# Nanobody substitutions at the helical surface of a DUF721 protein

Target, a DUF721 domain-containing protein from the Parcubacteria group: MTKSLAEIMKLSRVGIDEFDVRYWVQRYVEGLLGGGVRCREVKGGRMVLVAESACLRQELYLLKEDLRVAVQQNTGYEAREIEVGYL

Starting nanobody (VHH): QVQLVESGGGLVQAGDSLRLSCAASGRTSSLYTMAWFRQAPGKEREFVAAIFLKEGFAYYADSVRGRFTISKDNAKNTVNLRMNSLKSEDTAIYYCAASRRPLPYRLLKVENFDYWGQGTQVTVSS

A model of the two together, with the target as the first chain:
Amino acid sequence: MTKSLAEIMKLSRVGIDEFDVRYWVQRYVEGLLGGGVRCREVKGGRMVLVAESACLRQELYLLKEDLRVAVQQNTGYEAREIEVGYL
Amino acid sequence: QVQLVESGGGLVQAGDSLRLSCAASGRTSSLYTMAWFRQAPGKEREFVAAIFLKEGFAYYADSVRGRFTISKDNAKNTVNLRMNSLKSEDTAIYYCAASRRPLPYRLLKVENFDYWGQGTQVTVSS
Repeated sequence: MTKSLAEIMKLSRVGIDEFDVRYWVQRYVEGLLGGGVRCREVKGGRMVLVAESACLRQELYLLKEDLRVAVQQNTGYEAREIEVGYL
Repeated sequence: QVQLVESGGGLVQAGDSLRLSCAASGRTSSLYTMAWFRQAPGKEREFVAAIFLKEGFAYYADSVRGRFTISKDNAKNTVNLRMNSLKSEDTAIYYCAASRRPLPYRLLKVENFDYWGQGTQVTVSS
């Protein structure tokens, strides 16, 4: 039995790969703030972002809600908890 | 030194779809964020959708999420807004805007966009 295109696309949307979300978030925060920021971890609805300076950490902290919106709208992933730490 | 020209507006009935296009010309390599705003009669210009031209990341106002899709066509230097399931409250002049900066959601406001188009009218009758 041959799977239809619709069935294949449905299967590809079932699991949101948290490693892919981590890379997406990494690209996003680097686009906004430049170098010196990273997405360390995405797991179980928790995202950990880190930055090399206090100024960049404050910028990340102020972006938490923006990040939650962007991730949801672009990947479908629900970021229930966002932590900001040191690189 | 960047010019934005909107097209695709018109008169439609509720439930219909429309596709707006914004053609950018001039020094377009300086642009990072492009967006659609709209202004209904008697109201302030409000954000509709935005896209980062390099990465393709998108944002939507809550009122249009799930119904509108912003996309880019790199071959034609255009940004499109596909509007599905149109409602009478979508009636407005739609403006294309562009910024040289990446703009997070909280900064998707009129004062943060450097270039503006002339607008295209969308009228949704019930």

The site lay on the target's helices. In the binder's CDR2, Phe52 met target Leu32, Phe57 lay against target Trp24, Arg27 and Tyr28, and Ala58 and Tyr59 hydrogen-bonded to target Asn74 and Tyr28, respectively. CDR3 covered target Leu32, Leu63, Asp66 and Val69, while framework residues reached target Gln73.

All structures and binding effects described here were computed, and none was measured. Numbering is sequential along each chain and follows no antibody scheme.

## The CDR3 and CDR2 loops

R106S was favored by the calculation and became the current lead. Binder Arg106 had hydrogen-bonded to the backbone of target Leu62 and, through its own backbone, to target Asp66. Serine gave up the first bond, kept the second and added a side-chain bond to Asp66, suggesting that a short hydroxyl suited this carboxylate.

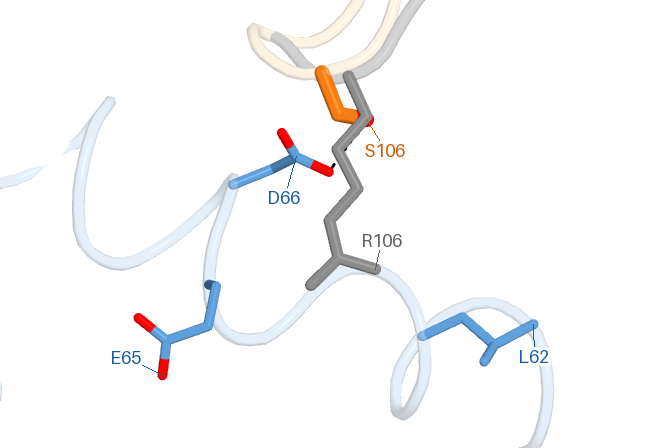
R106S near target Leu62, Glu65 and Asp66, with the old side chain gray, the new one orange and target residues blue. These views use one predicted model apiece and draw its polar contacts as dashes; the text follows the consensus of the predictions, so the two can differ.

E55G was predicted to bind far worse than the current lead. Binder Glu55 had rested against target Arg27, and the glycine design could not be placed reliably. Losing an acid beside a positive charge, or loosening the loop, may have been responsible.

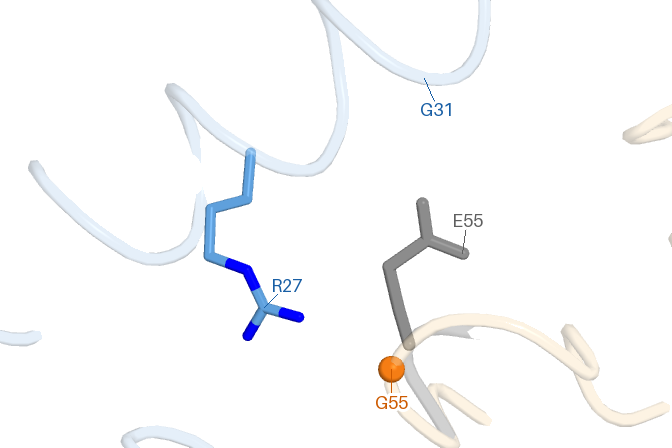
E55G laid onto the earlier pose, with target Arg27 and Gly31.

Y105R was strongly disfavored. Binder Tyr105 had covered target Val69 and made a backbone hydrogen bond to target Asp66, whereas arginine yielded no dependable complex. A flexible, charged side chain probably made a poor partner for the nonpolar valine.

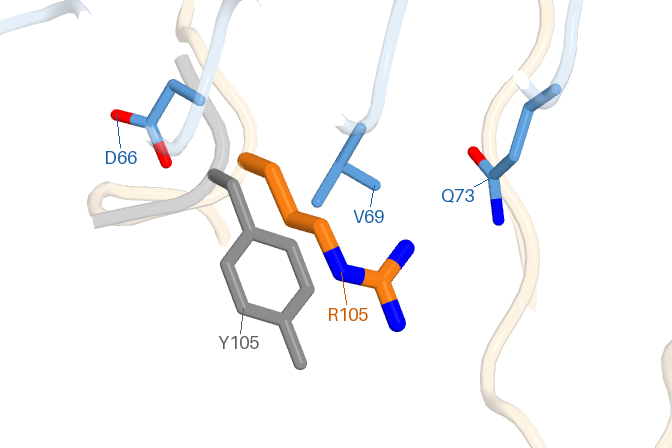
Y105R with target Asp66, Val69 and Gln73.

F52L was inferior by the score. In the current lead, binder Phe52 touched target Tyr28 and Leu32, but leucine reached only Tyr28. Binder Pro102 also lost Leu32, although binder Tyr60 gained contact with target Gln73. The smaller side chain apparently left the hydrophobic patch less well covered.

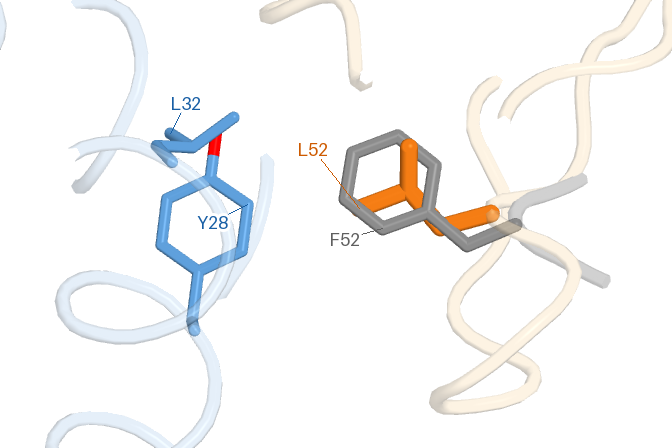
F52L with target Tyr28 and Leu32.

P104T was predicted to be very harmful. Binder Pro104 had nestled among target Leu32, Leu63 and Asp66, and with threonine the binding mode became uncertain. Proline likely supplied both a nonpolar surface for the leucines and a constraint on loop shape.

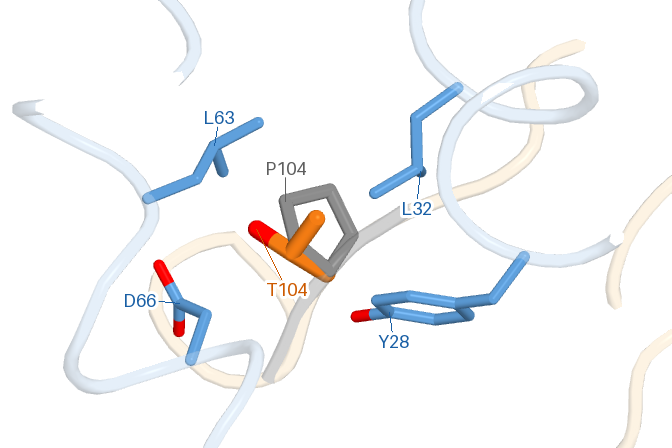
P104T laid onto the earlier pose, with target Tyr28, Leu32, Leu63 and Asp66.

## Binder positions 57 and 58 alongside CDR3

F57M+S106G was far inferior to the current lead. No reliable arrangement emerged once binder Phe57 no longer offered a ring to target Trp24, Arg27 and Tyr28, nor binder Ser106 a hydroxyl to target Asp66. Either loss could have mattered, and this design did not separate them.

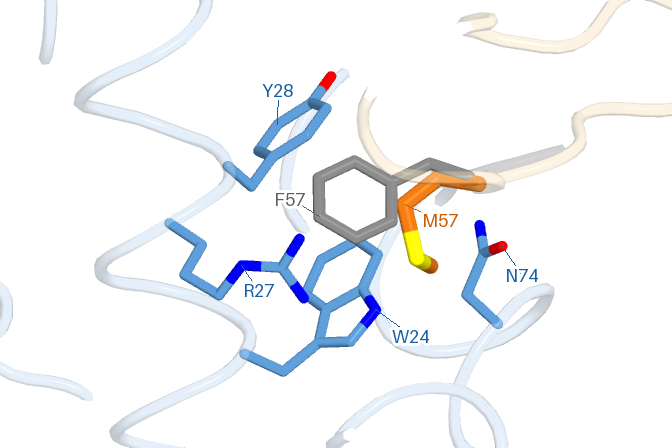
F57M laid onto the earlier pose, with target Trp24, Arg27, Tyr28 and Asn74.

A58I+Y105W was predicted to bind better, and both substitutions joined R106S in the current lead. Binder Ile58 kept alanine's backbone hydrogen bond to target Asn74. Binder Trp105 retained the contact with target Val69 and leaned on target Asp66, without tyrosine's backbone bond to it. Added nonpolar surface may have helped, but neither substitution could be credited alone.

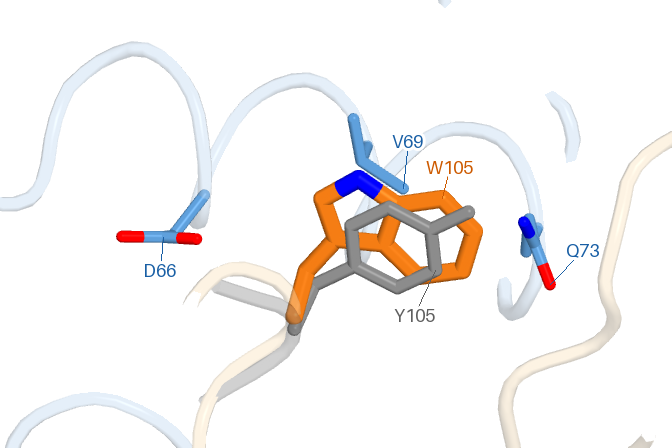
Y105W with target Asp66, Val69 and Gln73.

P102Q was disfavored by the calculation. Binder Pro102 had contacted target Leu32, whereas glutamine lay against target Gly31 and hydrogen-bonded to its backbone. The new polar bond seemingly did not repay the lost hydrophobic contact or rigidity.

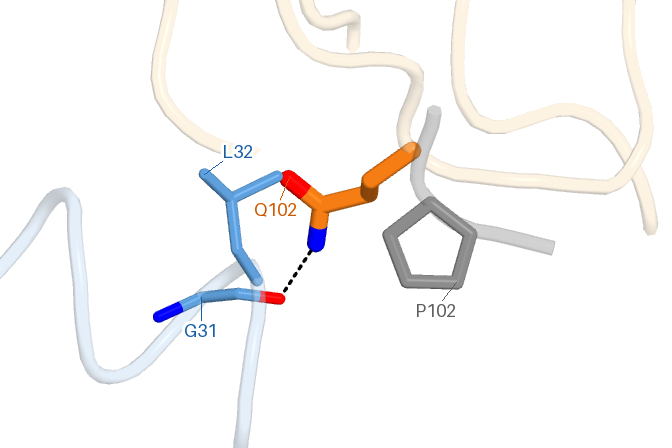
P102Q with target Gly31 and Leu32.

F57Q was predicted to bind much worse. The contacts of binder Phe57 with target Trp24, Arg27 and Tyr28 gave way to an unresolved placement. A polar amide was presumably a poor replacement for a flat ring beside these aromatic residues.

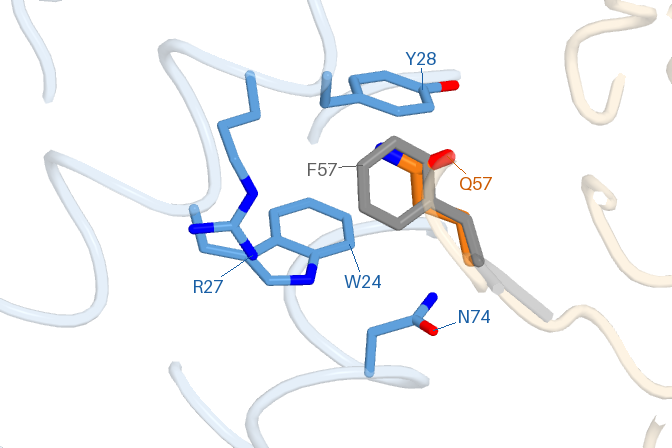
F57Q with target Trp24, Arg27, Tyr28 and Asn74.

F57L+P102A was heavily disfavored. Binder Ala102 still met target Leu32, but binder Leu57 kept only target Arg27 and Tyr28, losing Trp24, and the nanobody shifted. Binder Ile58 and Tyr59 lost their hydrogen bonds to target Asn74 and Tyr28. New contacts, including binder Tyr59 against target Trp24, apparently did not compensate.

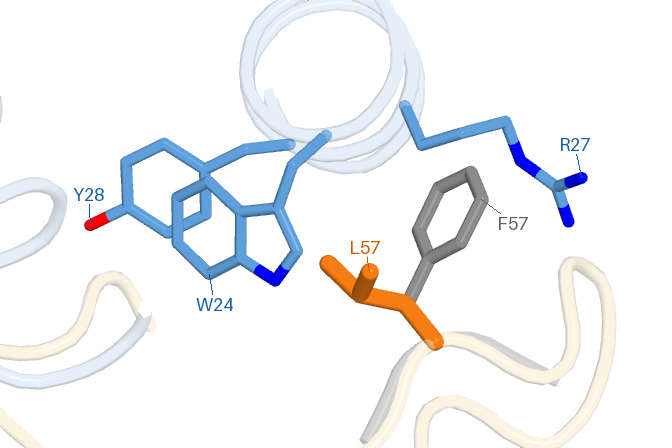
F57L with target Trp24, Arg27 and Tyr28, the old binder laid onto the new pose.

## The CDR2 stretch facing target Tyr28

F52L+Y59K was far inferior by the score. Binder Phe52 had touched target Leu32, while binder Tyr59 had hydrogen-bonded to target Tyr28 and lain against it and target Ala70. The new design had no trustworthy placement. Because F52L had already been disfavored in an earlier lead, lysine could not be assigned the whole loss.

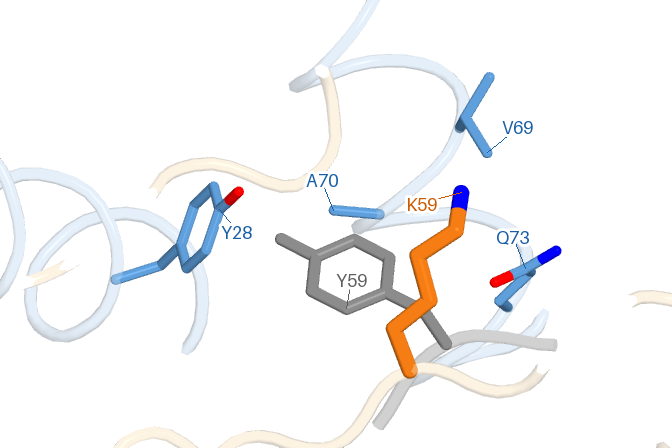
Y59K with target Tyr28, Val69, Ala70 and Gln73.

G56D was predicted to be harmful. Binder Gly56 had made no persistent target contact, and aspartate only grazed target Asn74. The contacts did not explain the result, although glycine may have allowed a backbone shape less accessible to other residues.

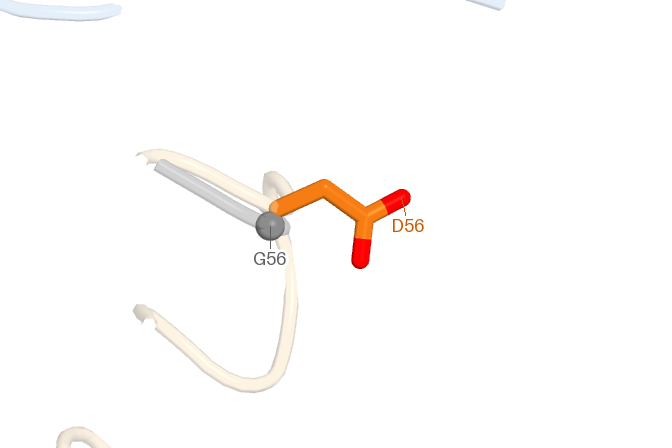
G56D, with no target residue close enough to be drawn.

F57L alone was predicted to bind far worse. With leucine replacing the ring that had met target Trp24, Arg27 and Tyr28, the binder found no well-defined position. This substitution thus caused a large predicted loss even without P102A, suggesting that hydrophobicity alone was insufficient here.

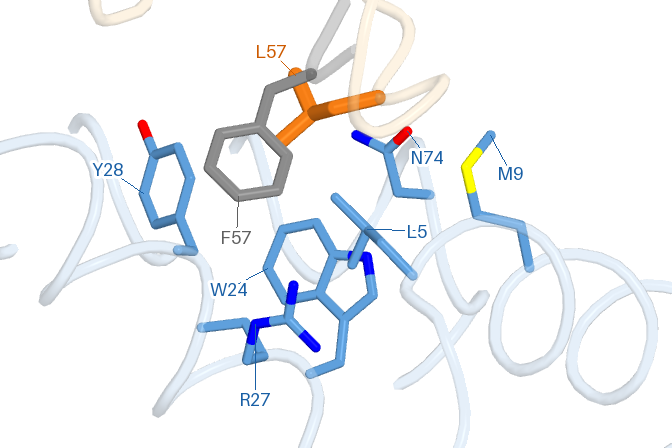
F57L with nearby target residues, including Trp24, Arg27 and Tyr28.

G56I+Y59V was strongly disfavored by the calculation. It put a branched side chain on binder position 56, previously without stable contacts, and removed the tyrosine that had met target Tyr28 and Ala70. The resulting complex was too uncertain to interpret, and the two effects remained entangled.

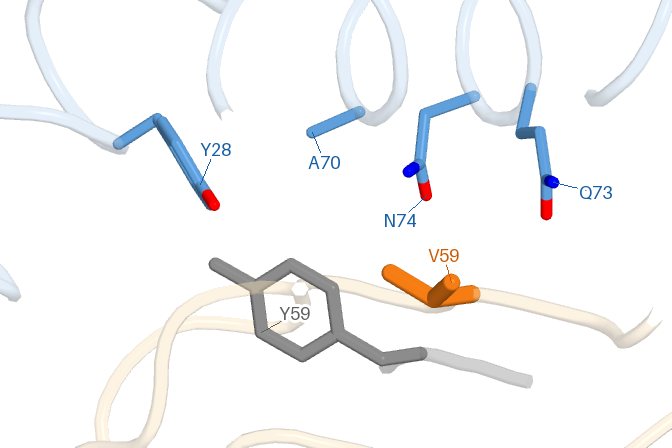
Y59V with target Tyr28, Ala70, Gln73 and Asn74.

F57Y was much inferior to the current lead. Tyrosine kept contact with target Trp24 and Tyr28 and hydrogen-bonded to the Tyr28 backbone, but lost target Arg27. Binder Phe52 and Tyr59 lost their packing against target Leu32 and Tyr28, and binder Arg65 its bond to target Gln72. Accommodating the hydroxyl appeared to disturb the wider interface.

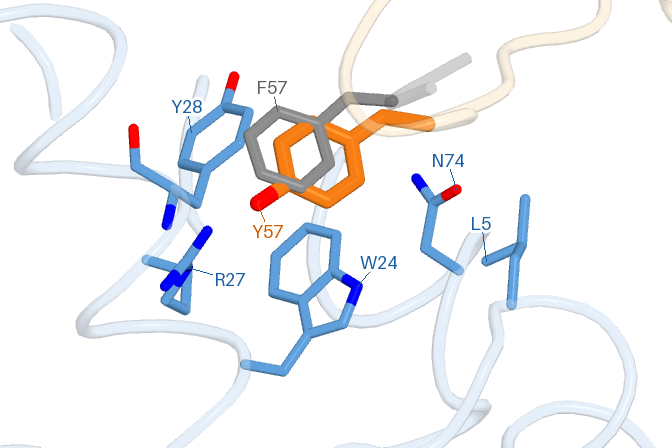
F57Y with target Leu5, Trp24, Arg27, Tyr28 and Asn74.

F57R was predicted to be very harmful. No credible binding mode replaced the one in which binder Phe57 met target Trp24, Arg27 and Tyr28. As with the other replacements, loss of the phenyl ring's fit was a plausible cause, perhaps compounded by repulsion from target Arg27.

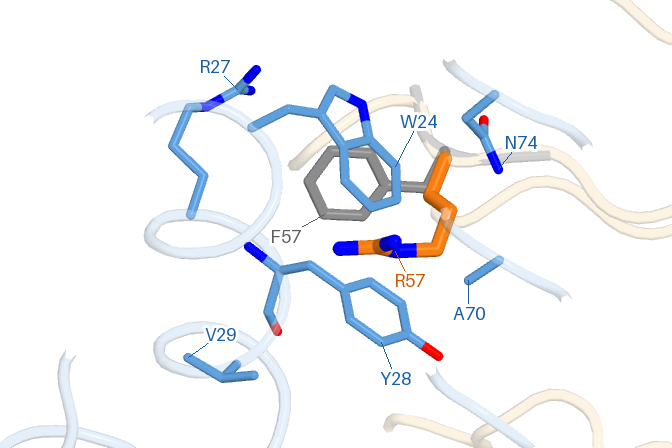
F57R laid onto the earlier pose, with target residues including Trp24, Arg27 and Tyr28.

Y59S was predicted to bind far better and was carried into the current lead. Serine gave up tyrosine's hydrogen bond to target Tyr28 and its packing against target Tyr28 and Ala70, and only brushed target Gln73. However, binder Ile58 now settled against target Gln73 and Asn74. Removing bulk may have let this neighbor fit more closely. Lysine and valine at position 59 had appeared only alongside other substitutions, so those designs had not shown that tyrosine was needed.

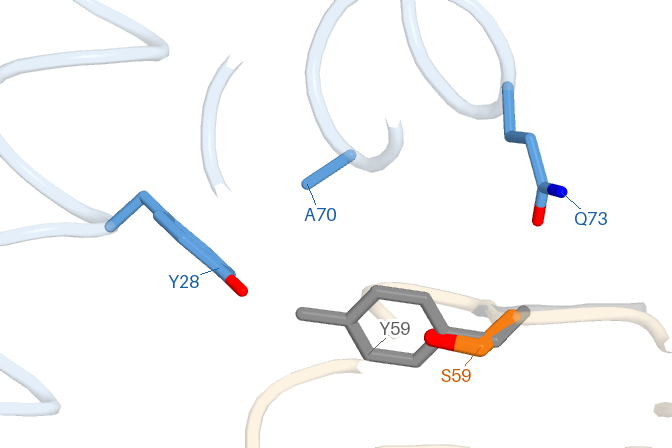
Y59S with target Tyr28, Ala70 and Gln73.

## CDR3 beside target Leu32

P102Q, repeated on the Ser59 lead, was inferior by the score. Glutamine made only glancing contact with target Gly31 and Leu32, where binder Pro102 had rested against Leu32. In both backgrounds, a compact nonpolar ring seemed better suited to that leucine.

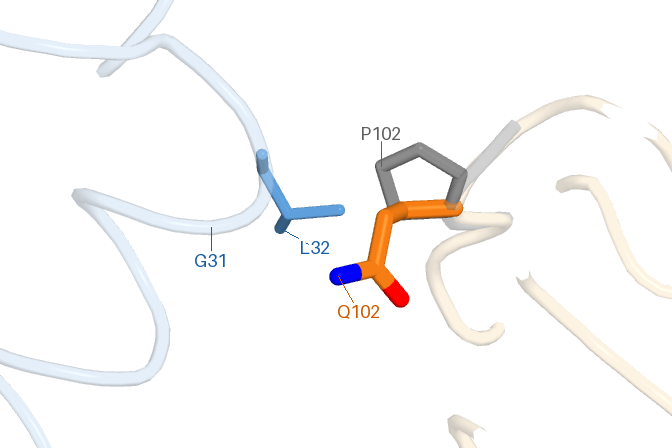
P102Q beside target Gly31 and Leu32.

## The complete interface

The best design overall carried R106S+A58I+Y105W+Y59S. It was far superior to the starting nanobody by the score, and its interface was predicted with confidence.

Final sequence: QVQLVESGGGLVQAGDSLRLSCAASGRTSSLYTMAWFRQAPGKEREFVAAIFLKEGFISYADSVRGRFTISKDNAKNTVNLRMNSLKSEDTAIYYCAASRRPLPWSLLKVENFDYWGQGTQVTVSS

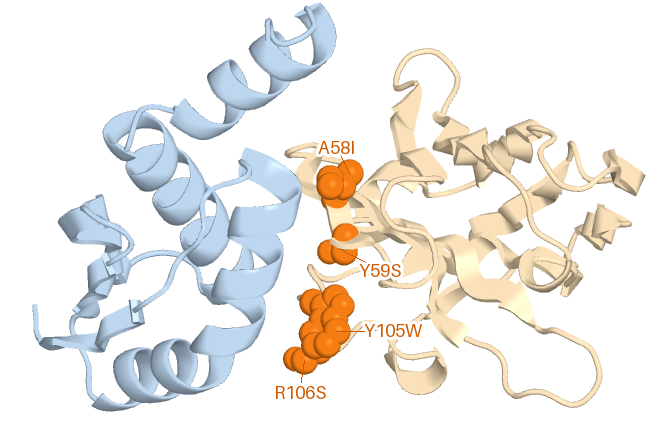
The whole final complex, with the target pale blue, the binder pale orange and side chains that differ from the start as orange spheres.

The predictions favored a nonpolar center, with binder Phe57 against target Trp24, Arg27 and Tyr28, and binder Phe52, Pro102 and Pro104 gathered around target Leu32. Beside it, they favored a small hydroxyl at binder position 106 for target Asp66 and an aromatic ring at 105 over target Val69. Near target Gln73 and Asn74, the preferred binder combination was a small Ser59 next to a nonpolar Ile58, although Ile58 and Trp105 were only introduced together. Binder framework residues Tyr60 and Arg65, never varied, added hydrogen bonds to target Gln73 and Gln72.

The calculations argued against replacing binder Phe57, even with tyrosine or leucine, and against shrinking Phe52, making either proline polar, removing the Glu55 side chain, or placing aspartate at 56 or arginine at 105. Overall, they favored a binder that kept the target's aromatic and leucine surfaces closely covered, and they did not reward the new hydrogen bonds from binder positions 57 and 102 that came at the expense of that fit.